Interviewer: The target is an acyl carrier protein from Bacteroidota: MKEELLYKIAEILEEDEITIEDELNGFDEWDSLTGLSIIALVDSEYNKTLSNEQIKQFVTVGDLVAFILE

The starting antibody Fv, numbered sequentially along each chain, is: VH: EVQLVESGGGLMRPGGSLKLSCAASGFTISSNVMSWVRQTPEKRLEWVAYITGPGGVTYYADTEKGRFTISRDNAKNTLYLQLSSLKIEDTAMYYCVRYDTDKTTFDYWGQGTSVTVSS VL: DIKMTQSPSSMYASLGERVTFTCKASQDIRNIVSWFQQRPGKSPKTLIYRASNLADGVPSRFSGSGSGQDYSLTISSLEYEDMGVYFCLQTKRLPWTFGGGTKLELK

Predicted complex (target, then binder):
């Protein structure tokens, strides 16, 4: 479940692998479009609502994963 | 406008506990990433911990893992750092900082509160 | 952990001189580096973010540059109030790490 989520986030960011310690804003592909893709993923596959305002306030991949799997 | 005011520092013996406070004004801490940074007597800066706005997710530097707890009181707009099992090497000026995720940096620093641990 | 190495550890310069500070990361940090100034007896103040962007209220004589592992902070013409210690910080990856600082003293 955590590993599957990391894989999907890595695909959206076009990265071969990511770690929970990586800062989201340090990825070249982290932008409004990939943010919307993550919001859609979370809604459709994890049945959670994530707003655009919330996604901007996460620091690392780990913060995002913890919120989604909470 | 934005203001961060730390308090609660003092002189402690090894093994003691202390809770630092940071009163924030000009913004809402529950919607922002907040952090603690300390400066040793040798003037080196060390990141201690952060807490995210959404979800209240926390992360700690390895050396403080299990001894320090970052928390907040949203009603008081106040950030905390609970220091436990204090060691001499925890002697430092402790700064409350706000982290801007877009700029990937600290945009506001408090004035600091001093913690001295000595036997 | 990403190590940030600052050089030199201290320097002396005269008013009006161009001064350059360097900071080397142990791995590529993709410009996710900040620079801070700490005047004597004061808390740190943010100067530069994302390698080259000037923080609000910072005089235009300050600039940042670099890429990959190598970053610099430049003061184009040194002024009296620029005395203090300058630190770099990487926030590319946890744990966040500061450089050891460079102390600037006026002649």

Designer: All structures here are predicted, and effects on binding are computed from them rather than measured.

Interviewer: The first step is VL R93→M in CDR-L3, where the arginine lies against target E21. Does it improve binding?

Designer: No, predicted binding is neither better nor worse. Methionine rests on E21 too, so a long side chain may suffice there. The starting design remains the parent, our best so far.

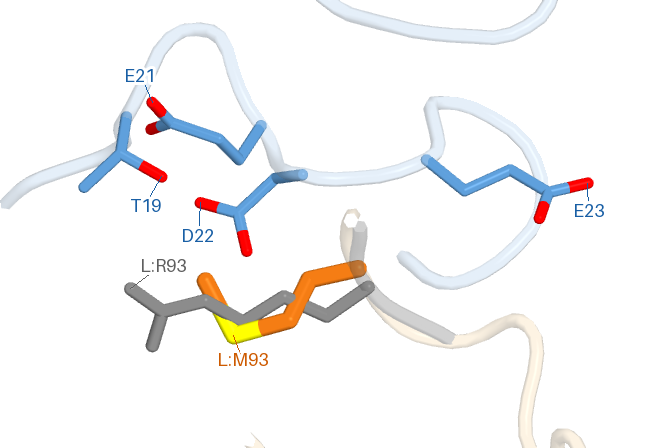
VL R93→M near target T19, E21, D22 and E23, with the old side chain gray, the new one orange and target residues blue. In every panel, a dashed line is a polar contact in that particular model; the text goes by what most predictions agree on, which may be fewer bonds.

Interviewer: VH G55, in CDR-H2, only grazes target F67. Is binding worse after G55→F?

Designer: No, it is predicted to be better, and this becomes the parent. The ring settles against target L50, Q54, F58 and F67. Covering that largely hydrophobic patch probably outweighs the contacts lost between VH P54 and target F58, and between VH V57 and target A66.

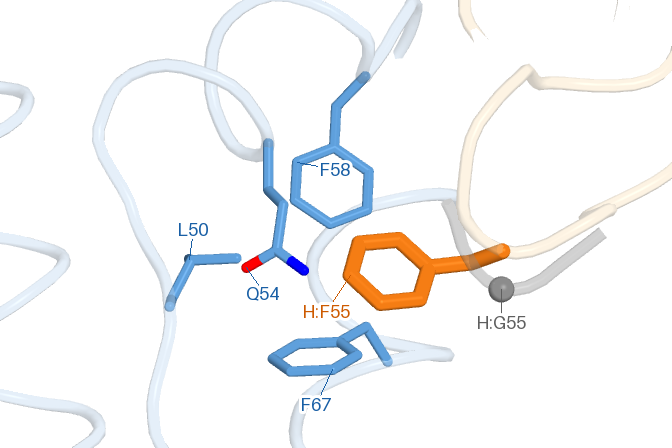
VH G55→F with target L50, Q54, F58 and F67.

Interviewer: VL I32, in CDR-L1, sits against target G26. How would I32→L fare?

Designer: Likely better than the parent, so it is carried forward. Leucine keeps G26 and also reaches target E23, perhaps because it branches farther from the backbone.

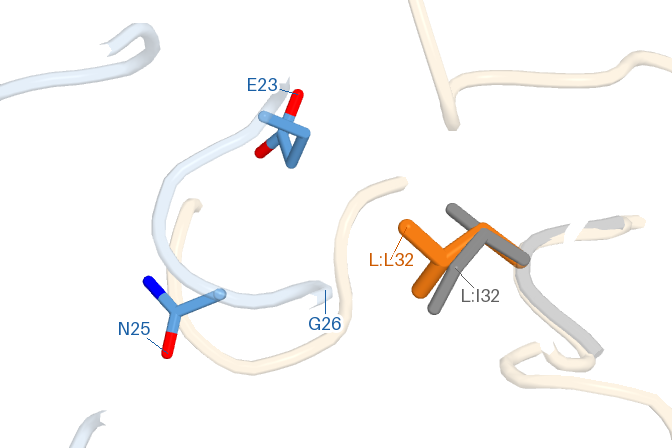
VL I32→L with target E23, N25 and G26.

Interviewer: Next, VH Y99→H comes with VL R93→S. Y99, in CDR-H3, hydrogen-bonds to target E23 and presses against E23 and V59. R93 touches target E21 and now forms a salt bridge with D22. Can this variant out-bind the parent?

Designer: No, it falls far short in the prediction. H99 makes no stable target contact, and S93 trades its earlier contacts for a hydrogen bond to the E21 backbone. VH T104 gains contact with target N25. Either replacement could be responsible, and neither is kept.

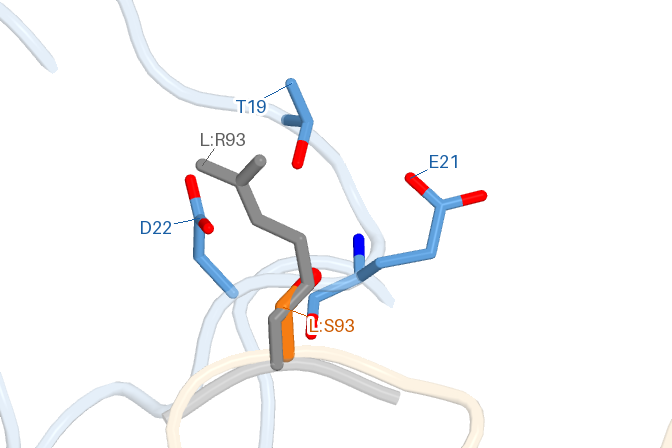
VL R93→S with target T19, E21 and D22.

Interviewer: VH Y50, in CDR-H2, lies against target V59 and D63 and hydrogen-bonds to T60 and D63. Is Y50→H stronger or weaker?

Designer: Predicted weaker, so tyrosine stays. Histidine keeps the V59 contact and the D63 hydrogen bond, but loses the T60 bond and the packing against D63. It seems too short to do the whole job.

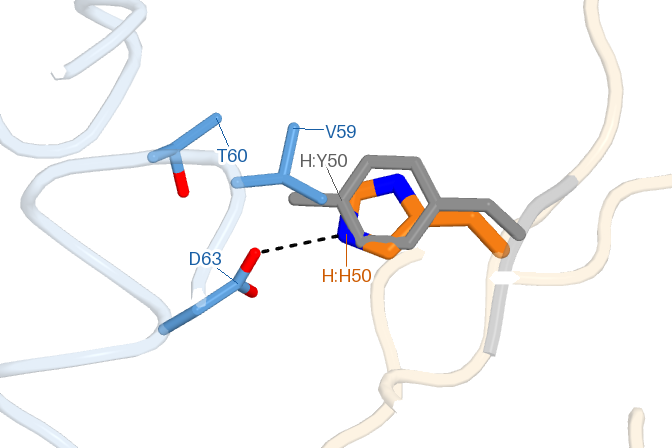
VH Y50→H with target V59, T60 and D63.

Interviewer: How would you categorise VH Y99→L alone, replacing the tyrosine that engages target E23 and V59?

Designer: Strongly affinity-reducing, as modelled, and it is dropped. Leucine still touches V59 but loses E23 entirely, which suggests that hydrophobic contact alone is not enough here.

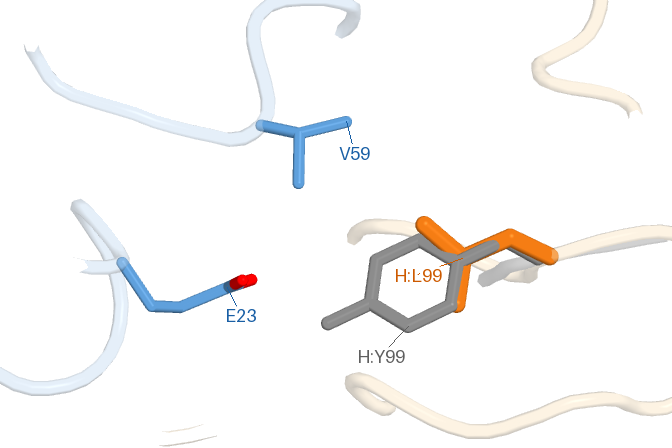
VH Y99→L with target E23 and V59.

Interviewer: VL R50, in CDR-L2, hydrogen-bonds to the backbone of target N25. Is R50→K an improvement?

Designer: No, computed binding is about unchanged, and arginine stays. Lysine only brushes N25, while VH T104 gains contact with it. The bond may be dispensable, or the two effects may cancel.

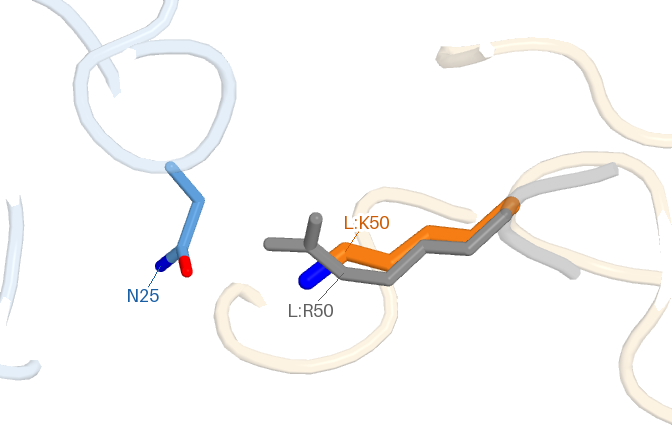
VL R50→K with target N25.

Interviewer: VH T101, in CDR-H3, hydrogen-bonds through its backbone to target N25, bonds to the K56 backbone and touches Q57. Does T101→N bind worse?

Designer: No, about the same in the prediction, so the parent stands. Asparagine keeps both bonds, adds one to the target F58 backbone and touches V59 instead of Q57. The added bond may simply replace one with water.

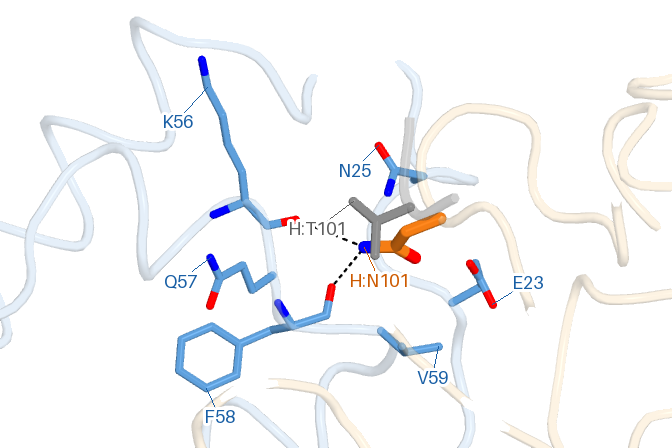
VH T101→N with target E23, N25, K56, Q57, F58 and V59.

Interviewer: VH S31, in CDR-H1, hardly reaches target Q57. How would S31→K fare?

Designer: Likely on par with the parent, and it is not kept. Lysine is just as peripheral, with no acidic partner for its charge.

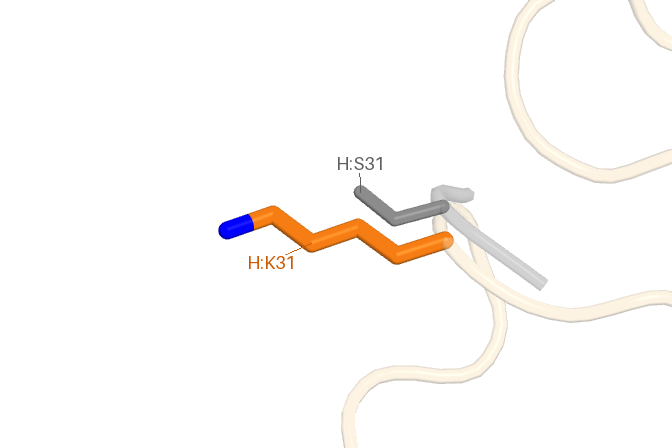
VH S31→K, with no target residue close enough to be drawn.

Interviewer: VL R30, in CDR-L1, forms a salt bridge with target E15. Can R30→N beat the parent?

Designer: No, the prediction is a tie, so arginine stays. Asparagine instead hydrogen-bonds to target D28 and the G26 backbone, apparently an even exchange.

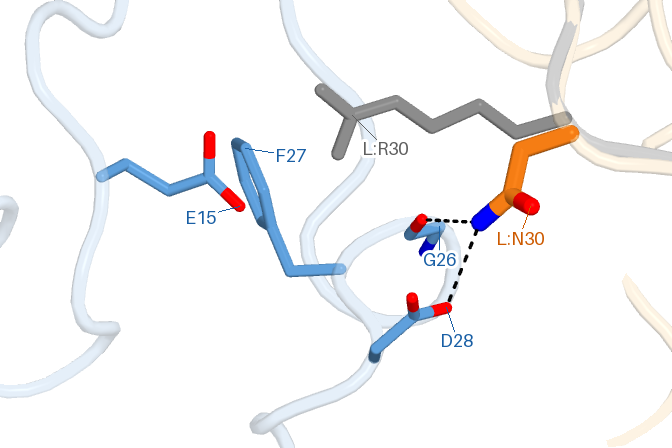
VL R30→N with target E15, G26, F27 and D28.

Interviewer: VH P54, in CDR-H2, rests on target Q54 and Q57. Stronger or weaker with P54→Q?

Designer: Neither; the two are modelled as about equal, and the parent is unchanged. Glutamine touches the same residues, so proline's rigidity seems unnecessary.

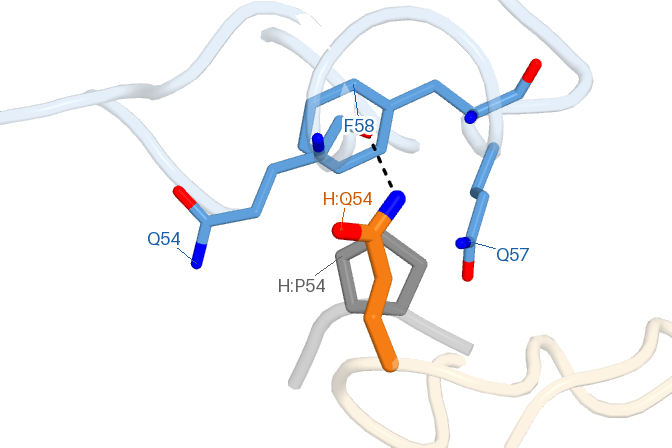
VH P54→Q with target Q54, Q57 and F58.

Interviewer: Now VH V57→I comes with VL K92→R. V57, in CDR-H2, touches target D63 and, in this parent, A66. K92, in CDR-L3, has a salt bridge to target D22 and a backbone-to-backbone hydrogen bond with E23. Which category is this?

Designer: Affinity-enhancing by a large predicted margin, and both enter the parent. Isoleucine keeps valine's contacts and adds target F58, while arginine keeps lysine's interactions. Fuller hydrophobic packing or a better-shaped salt bridge could explain it, but this step cannot separate them.

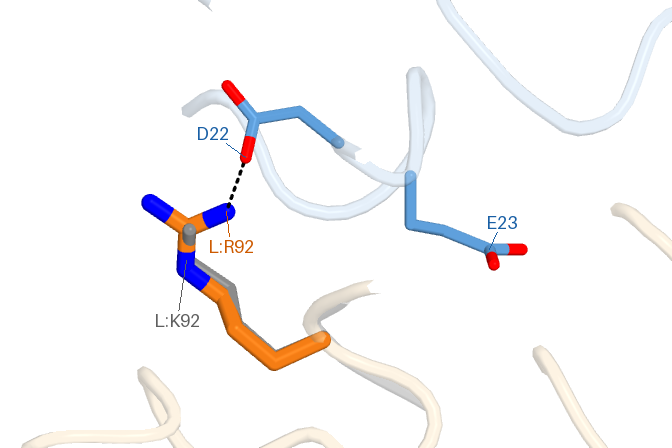
VL K92→R with target D22 and E23.

Interviewer: Does VH Y99→P, replacing the ring that meets target E23 and V59, improve binding?

Designer: No, it is a predicted regression and is discarded. Proline has no lasting target contact, and VL L32 loses E23 as well. VL W96 picks up a hydrogen bond to E23, which apparently does not compensate.

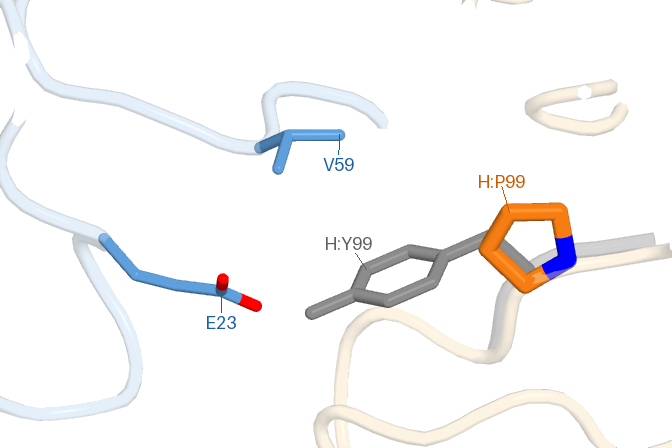
VH Y99→P with target E23 and V59.

Interviewer: VH N32, in CDR-H1, just skims target Q57. Is binding worse with N32→L?

Designer: No, it is expected to be about the same, so asparagine stays. Leucine also only skims Q57, probably too lightly to matter. The bond from VL W96 to target E23 appears again without evident benefit.

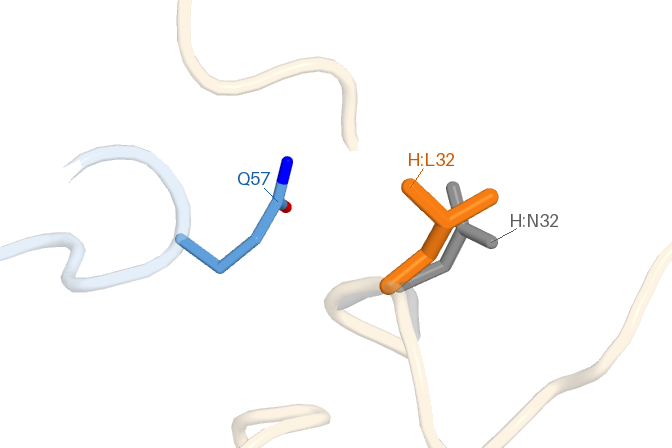
VH N32→L with target Q57.

Interviewer: VL L94, in CDR-L3, lies against target E21 and T60, and its backbone hydrogen-bonds to that of E21. How would L94→F do?

Designer: Likely far worse than the parent, so leucine stays. Phenylalanine keeps those contacts and adds target V59, while VL W96 bonds to target E23 and VL L32 loses it. The contacts don't explain so large a drop, though the ring may crowd the site.

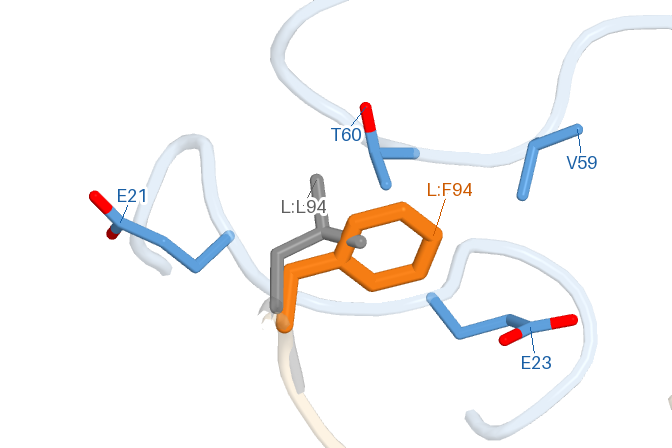
VL L94→F with target E21, E23, V59 and T60.

Interviewer: Back to VH P54, against target Q54 and Q57. Can P54→F out-bind the parent?

Designer: Yes, it is predicted to, and it becomes the parent. The ring keeps both contacts and extends to target E53. Nearby, VH T52 gains contact with target D63, and VH I57 with F67. A broad ring may cover this helical surface better than proline or glutamine does.

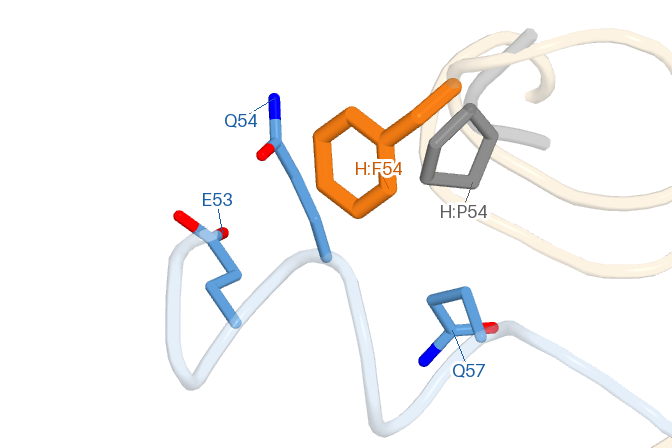
VH P54→F with target E53, Q54 and Q57.

Interviewer: VH Y99 still hydrogen-bonds to target E23 and lies against E23 and V59. Is Y99→F stronger or weaker?

Designer: Weaker in the prediction, so tyrosine stays. Phenylalanine touches both residues but lacks the hydroxyl for the hydrogen bond, and VL L32 loses E23. Every replacement tried at VH 99 loses that bond, which suggests it matters.

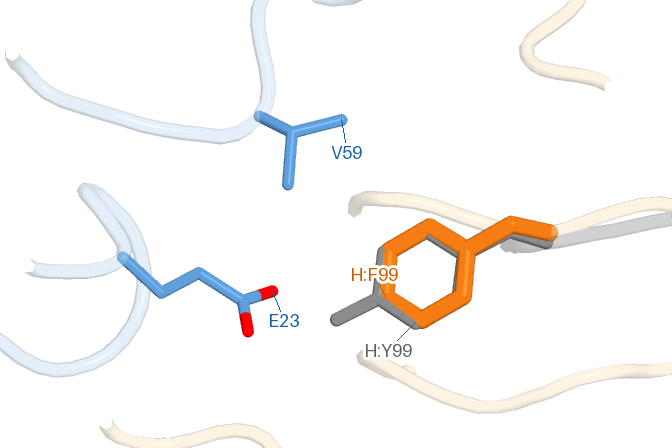
VH Y99→F with target E23 and V59.

Interviewer: Which design is best overall?

Designer: The one carrying VH P54→F, G55→F and V57→I with VL I32→L and K92→R. It is predicted to bind far better than the start, with a confidently modelled interface: VH: EVQLVESGGGLMRPGGSLKLSCAASGFTISSNVMSWVRQTPEKRLEWVAYITGFFGITYYADTEKGRFTISRDNAKNTLYLQLSSLKIEDTAMYYCVRYDTDKTTFDYWGQGTSVTVSS VL: DIKMTQSPSSMYASLGERVTFTCKASQDIRNLVSWFQQRPGKSPKTLIYRASNLADGVPSRFSGSGSGQDYSLTISSLEYEDMGVYFCLQTRRLPWTFGGGTKLELK

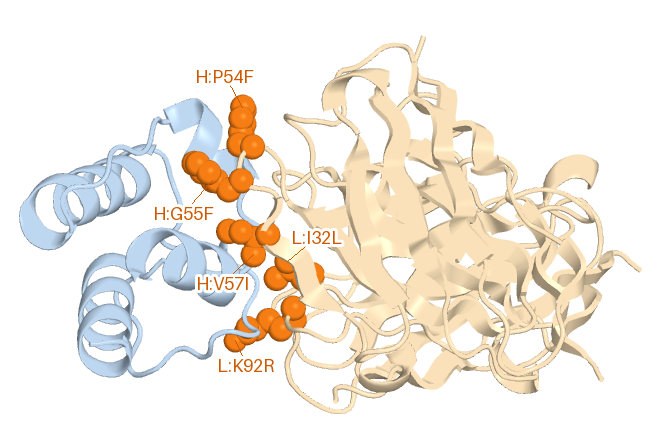
The whole final complex, with the target pale blue, the binder pale orange and side chains that differ from the start as orange spheres.

Interviewer: What does this target want from a binder?

Designer: The predictions favor tyrosines that both pack and hydrogen-bond: VH Y99 at target E23 and V59, and VH Y50 at V59, T60 and D63. They favor aromatic rings at VH 54, over target E53, Q54 and Q57, and at VH 55, over L50, F58 and F67.

Along the target's acidic loop from E21 to E23, they favor leucines at VL 32 and 94. Arginine at VL 92, facing D22, and isoleucine at VH 57 are supported only as a pair.

The replacements tried at VH 31, 32 and 101 and VL 30 and 50 make little predicted difference, as does methionine at VL 93. The predictions argue against losing the hydroxyl of VH Y99, shortening VH Y50 to histidine, or enlarging VL L94 to phenylalanine.